The starting design is a nanobody that sits across two neighbouring patches of its target, a DUF3806 domain-containing protein from Oceanospirillaceae. All structures and binding outcomes here are predictions, and none has been checked by experiment. Residues are numbered sequentially along each chain, not by an antibody scheme.

Target: MYDFKSQQNFEIWKDKIPQKIDSLKSRLGGAIDFQKSDLDVIQALGNWILESFENISDIKSSPDIWDELSCFLGEVYKAKIDGFWDINLDPNNKSDVYFSVPVVCKEPPVTCPSRTITTHISRKNPDFLIESVKKQMKRFGKL

Starting nanobody: EVQLVESGGGVVQPGGSLRLSCVASRIDYILEIVAWYRQTPGNQRDWLATIPKRGFATYADSVKGRFTVSRDNAKNTVYLQMNSLRPEDTALYYCRDIVKDYWGQGTLVTVSS

Computed backbone of the complex, before any changes:
């Protein structure tokens, strides 16, 4: 899905996160109550994603909504752990599994929202997303 | 280019029923997650209901119990069954595939005595 050519392209992507979250809310509004707490929304999204995408190829063929979901999940991680968005574009480190993929970090190991979403689909566990967020919160003493 | 096509709109009396249909303009596009909206002049589109590929449909409080969304995957069609219609249900009704963000042009429903 992601293929950033430069740090500047990544900064532009980050600047558009609010608009991508608004687009997600427009797509899912009514089906998901975004006025609830972030954890309630993540729980509802966990169920909704498994109802909507049978396998990871289904969401990979729909990169716009995959990116929007990733932005929302990442913003929840960021807010809950007081973290930041980051990216690895080092040409000498292309073997990194997250090379050129946005991650959320406070301390390594990093969290990759787009991969968390595909893992959620492959695991078929409706609680995988909320458990993933709570795990990071516990790790940093926020739960 | 894919567009959605609504049909089944018309004029009905209060208390009547209509069934709207939503299809894709191209035979090779399979509908994914479909939502229904309605719009009155001068207002924003109001969300009514969403039906995923699998699982249960969800509904706005204003139509819960009166409207039912269903799908027939063999015909690649989504339906909006509207019962107990009221004058305030008069609107232009749209379907949307929210995964690919495809819209229809709308079908007019008029409820008048």
């Amino acid at each position: 899905m992601y293929d950033f050519k430069s740090q500047q392209n990544f900064e532009i992507w980050k600047d558009k996160i609010p608009q991508k979250i608004d687009s997600l809310k427009s797509r899912l509004g009514g089906a998901i109550d975004f006025q609830k707490s972030d954890l309630d929304v993540i729980q509802a999204l966990g169920n909704w994603i498994l109802e909507s995408f049978e396998n990871i190829s289904d969401i990979k063929s729909s990169p716009d909504i995959w990116d929007e979901l990733s932005c929302f999940l990442g913003e929840v991680y960021k807010a809950k752990i007081d973290g930041f968005w980051d990216i690895n574009l080092d040409p000498n480190n292309k073997s990194d599994v997250y090379f050129s993929v946005p991650v959320v970090c406070k301390e390594p190991p990093v969290t990759c929202p787009s991969r968390t979403i595909t893992t959620h689909i492959s695991r078929k566990n409706p609680d995988f997303l909320i458990e993933s967020v709570k795990k990071q919160m516990k790790r940093f003493g926020k739960l | 280019e894919v567009q959605l096509v609504e049909s089944g709109g018309g004029v009905v009396q209060p208390g009547g029923s209509l069934r709207l249909s939503c299809v894709a303009s191209r035979i090779d596009y399979i509908l994914e997650i479909v939502a229904w909206y309605r719009q009155t002049p001068g207002n924003q589109r109001d969300w009514l209901a969403t039906i995923p590929k699998r699982g249960f449909a969800t509904y706005a409080d204003s139509v819960k119990g009166r409207f039912t969304v269903s799908r027939d995957n063999a015909k690649n069609t989504v339906y909006l069954q509207m019962n107990s219609l009221r004058p305030e249900d008069t609107a232009l009704y749209y379907c949307r595939d929210i995964v690919k963000d495809y819209w229809g042009q709308g079908t007019l429903v008029t409820v008048s005595s």

The binder's CDR3 hydrogen-bonds to the target's helical S26 and R27 through R96, I98 and V99, and to target S61 through K100. Binder W47 and T50 rest on the adjoining target loop at G30 and A31. At the second patch, CDR1 residue I33 lies against the target's W48 and S52, while CDR2 residue R54 reaches target L50 and E54.

The first candidate combines I33L in CDR1 with I98V in CDR3 and ranks far worse. Originally, I33 touches target W48 and S52, and I98 leans on target R27 and bonds to it through the backbone. The mutant has no reliable pose. Both swaps are conservative, so side-chain shape may matter, though either could be responsible.

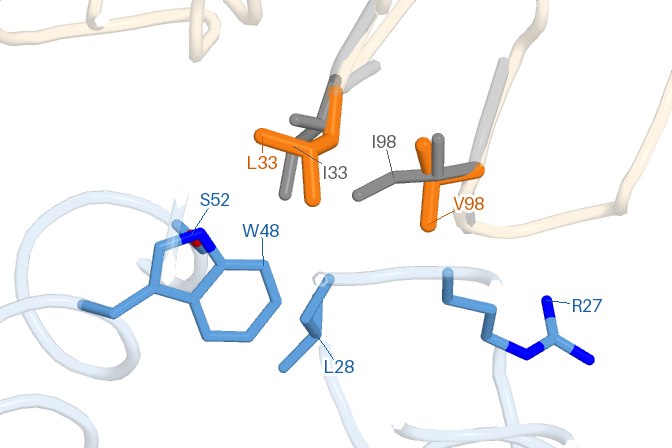
I33L and I98V overlaid on the earlier pose near target R27, W48 and S52, with old side chains gray, new ones orange and target residues blue. The close-ups each come from a single predicted structure, whose polar contacts are dashed; a bond that most other predictions lack is treated as absent in the text.

D101G, in CDR3, is expected to hurt. The aspartate only grazes target R27, yet with glycine the binder cannot be placed confidently. Lost charge complementarity or a floppier loop could explain this.

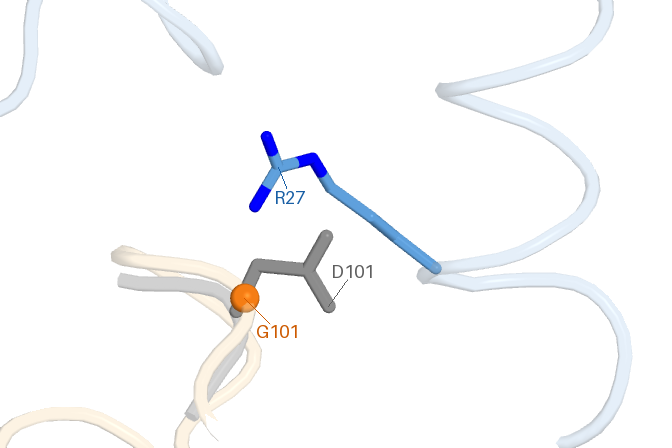
D101G beside target R27.

With R96K and K100V together in CDR3, the modelled interface deteriorates sharply. R96 and K100 hydrogen-bond to the target backbone at S26 and S61 respectively, and no convincing pose survives their replacement. Lysine has fewer donors than arginine and valine's side chain has none, so either mutation might remove an anchor.

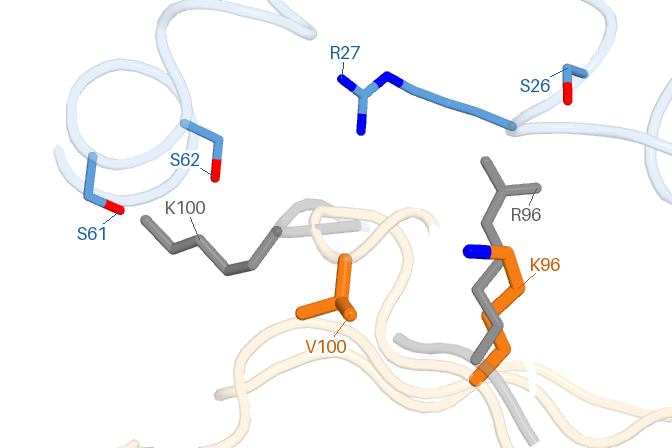
R96K and K100V with target S26, R27, S61 and S62.

The CDR2 pair K53F and R54K is predicted to weaken binding. K53 only brushes target E51 and S52, whereas R54 bonds to the backbone of target L50 and forms a salt bridge with target E54. The mutant's placement is uncertain. It carries one less positive charge beside an acidic surface, a possible cause.

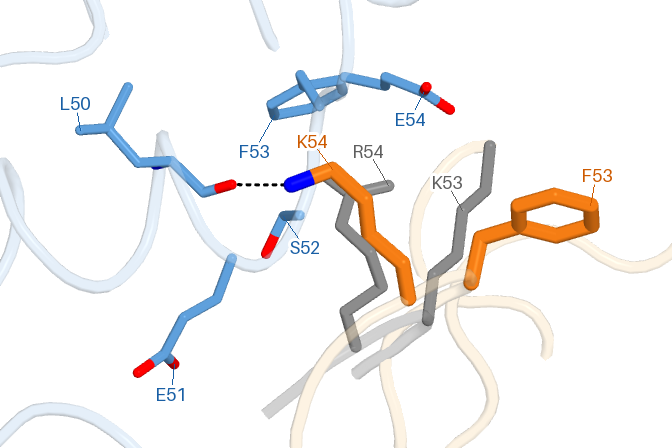
K53F and R54K along target L50 to E54.

Pairing I33N in CDR1 with F56Y in CDR2 ranks better. Asparagine trades the isoleucine's nonpolar contacts for a hydrogen bond to target S52, while position 56 makes no lasting contact with either ring. In CDR3, R96 and D101 now lie against target R27, and K100 adds a bond to target S62. A polar partner plausibly suits the serine, although the two mutations are not tested apart. Both enter the running best.

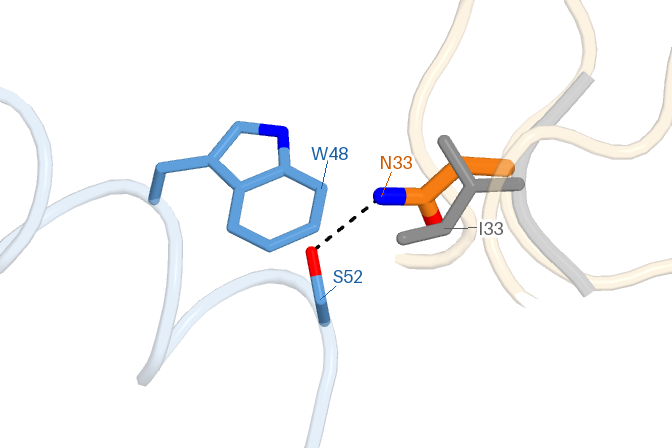
I33N next to target W48 and S52.

K100S, in CDR3, is expected to reduce affinity greatly. The lysine bonds to target S62 and the backbone of target S61, and the serine version finds no dependable pose. Serine can donate a hydrogen bond but is probably too short to reach, which would also fit the earlier result with valine.

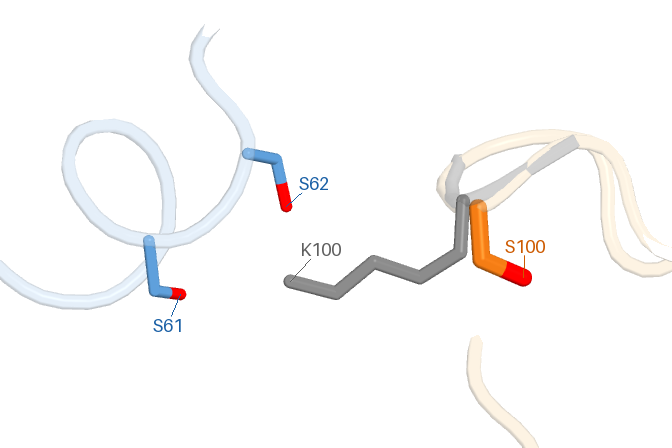
K100S near target S61 and S62.

P52L, in CDR2, is predicted to strengthen binding. Proline hardly meets target E51, but leucine packs against both that residue and target W48. Burying a larger aliphatic side chain against the tryptophan seems to outweigh the packing that binder R54 loses on target E54. L52 joins the running best.

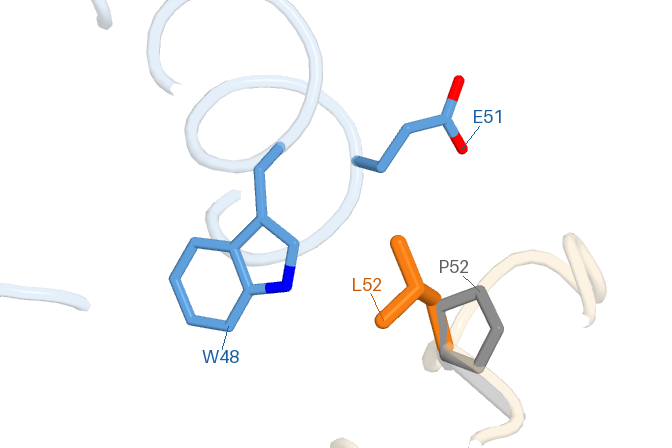
P52L against target W48 and E51.

The CDR3 mutation I98Y ranks far worse. Isoleucine here fits against target R27 and W48 while its backbone bonds to R27. With tyrosine, no clear binding mode emerges, suggesting that the space cannot take a large ring with a polar tip.

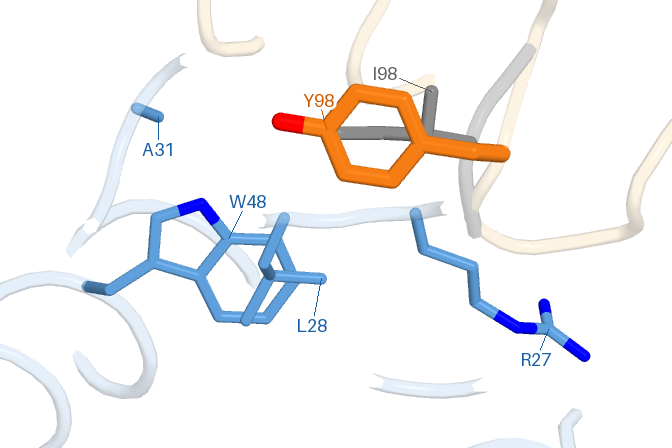
I98Y overlaid on the earlier pose among target R27, L28, A31 and W48.

R96T, also in CDR3, is expected to hurt badly. The arginine bonds to both the backbone and side chain of target S26 and lies along target R27. The threonine mutant cannot be docked with confidence, presumably because it lacks the reach and the multiple donors.

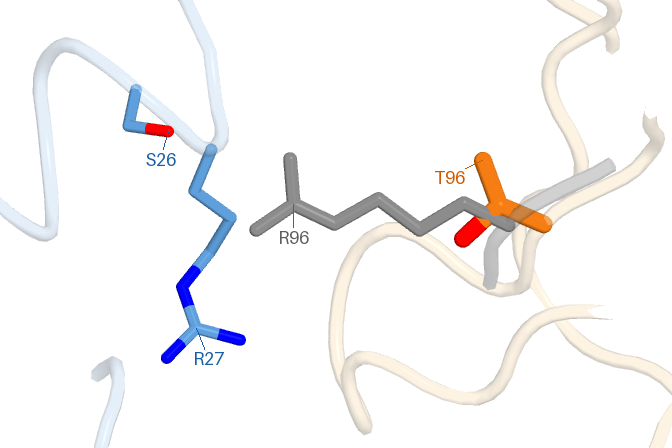
R96T beside target S26 and R27.

Combining R54N in CDR2 with V99F in CDR3 makes the modelled interface deteriorate markedly. R54 bonds to the backbone of target L50, while V99 touches target F53 and makes a backbone bond to target R27. The mutant has no trustworthy pose. Asparagine is short and uncharged, and phenylalanine may crowd the valine's site, but their effects cannot be separated.

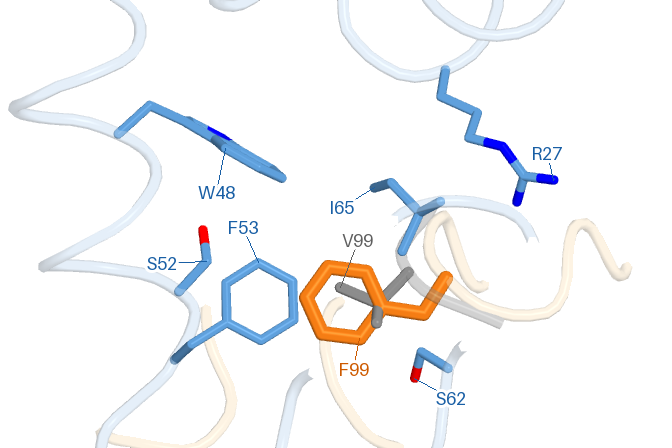
V99F among target R27, W48, F53 and I65.

E32Y in CDR1 with D101E in CDR3 is predicted to weaken binding. E32 scarcely reaches target S62, whereas tyrosine packs on target F53, and position 101 goes from touching target R27 to forming a salt bridge with it. Both changes look favorable, so the contacts do not explain the outcome.

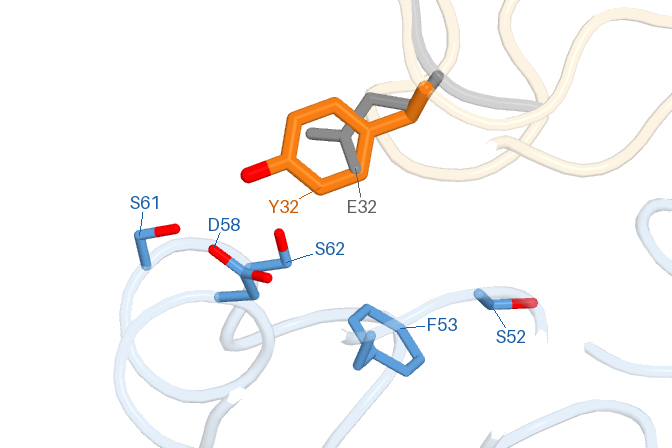
E32Y near target F53, S61 and S62.

N33S, in CDR1, ranks about the same. Serine keeps the hydrogen bond to target S52, and binder R54 gains a backbone-to-backbone bond with target E51. Either small, neutral polar residue appears adequate, and the running best keeps N33.

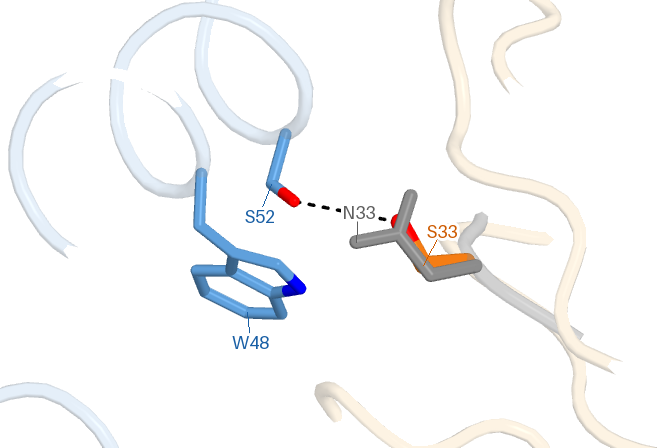
N33S next to target W48 and S52.

V34T in CDR1 with R54K in CDR2 is expected to enhance affinity. Position 34 stays off the target. K54 retains the arginine's bond to the backbone of target L50, packs on target L50 and E51, and adds a backbone bond with E51 and a salt bridge with target E54. Binder N33 settles against target S52, bonding to its backbone instead of its side chain, and binder W47 reaches target G29.

Lysine seems to fit this helix end well, though T34 may contribute indirectly. The earlier setback involving R54K may therefore reflect K53F or the different surrounding sequence. Both mutations are carried forward.

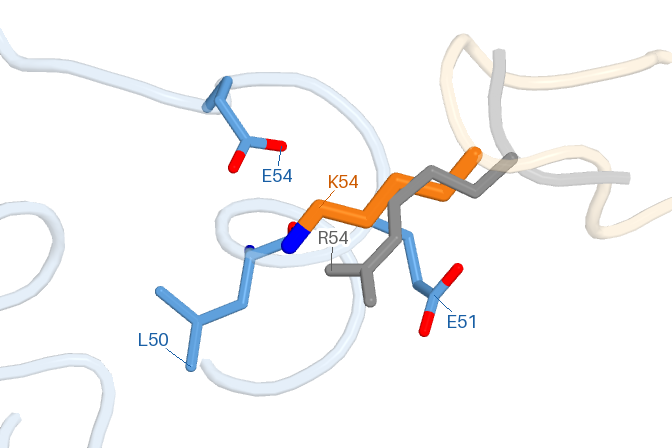
R54K with target L50, E51 and E54.

E32K, in CDR1, is predicted to weaken binding substantially. Neither side chain holds a steady target contact, but binder K53 loses its packing on target S52 and its salt bridge with target D58, and N33's bond returns to the side chain of target S52. The charge reversal may repel K53 and unsettle the neighbouring loops.

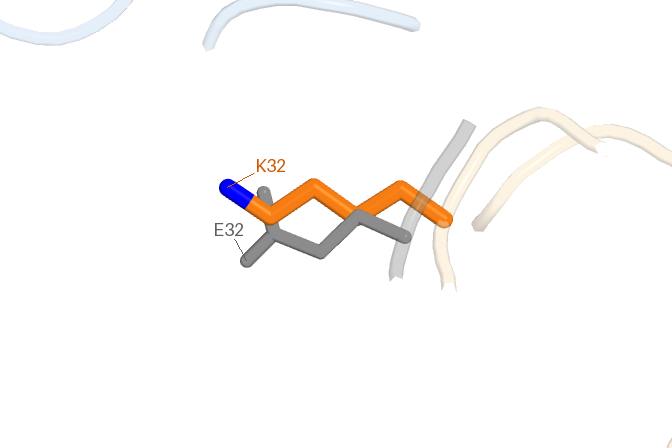
E32K, with no target residue close enough to be drawn.

Y56W, in CDR2, leaves the predicted binding essentially unchanged. Tyrosine by now rests on target E51. Tryptophan keeps that contact and extends to target N47, while binder I98 picks up target W48. The added surface brings no evident benefit, so Y56 stays.

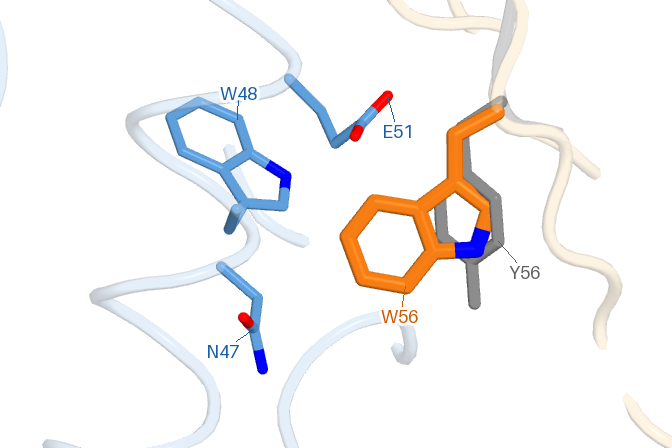
Y56W near target N47, W48 and E51.

N33D in CDR1 with K53E in CDR2 ranks worse. Both original residues lie against target S52, and K53 pairs with target D58. The mutant adopts a different pose, in which D33 forms a salt bridge with target K135 and E53 has no persistent contact. Two added acids probably sit poorly by the original acidic patch.

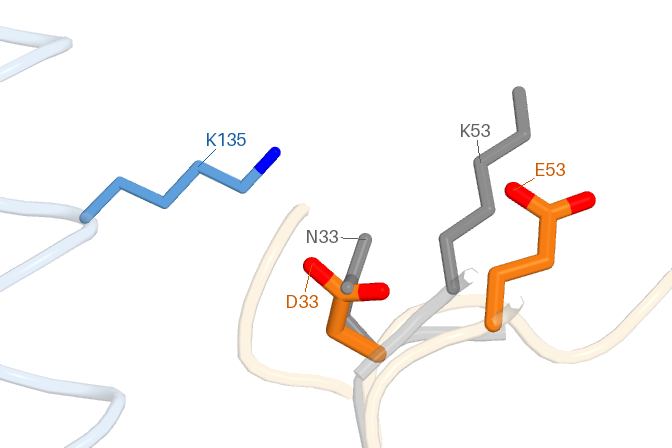
N33D and K53E, with the old binder overlaid on the new pose and target K135 drawn.

The overall best carries I33N, V34T, P52L, R54K and F56Y. It ranks far better than the start, and its modelled interface is moderately confident.

Final nanobody: EVQLVESGGGVVQPGGSLRLSCVASRIDYILENTAWYRQTPGNQRDWLATILKKGYATYADSVKGRFTVSRDNAKNTVYLQMNSLRPEDTALYYCRDIVKDYWGQGTLVTVSS

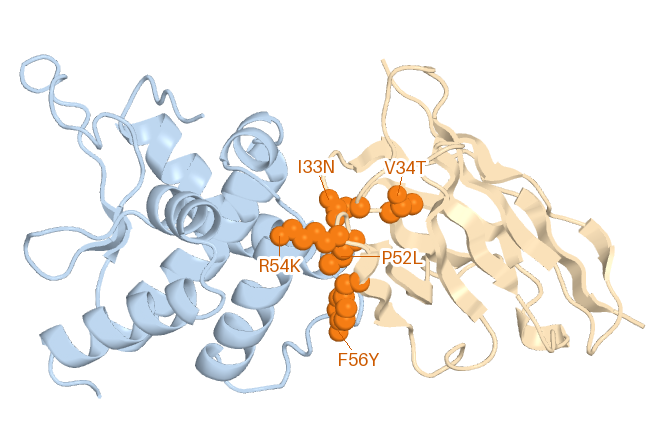
The final complex, with the target pale blue, the binder pale orange and side chains that differ from the start as orange spheres.

Against this target, the predictions favor keeping the starting CDR3. That means long hydrogen-bond donors at binder positions 96 and 100, arginine for target S26 and lysine for target S61 and S62. It also means compact, branched I98 and V99, whose backbones hold target R27, with D101 alongside. Framework Y37 and W47, never varied, support this patch at target S26, G29 and G30.

At the other patch, the predictions favor a small neutral polar residue at binder position 33 for target S52, leucine at 52 against target W48, and lysines at 53 and 54 facing target D58 and E54. Position 56 accepts tyrosine or tryptophan, and E32 is worth retaining despite its lack of steady contact. They weigh against shortening the CDR3 donors, a bulky ring at 98, a positive charge at 32, and acids placed together at 33 and 53.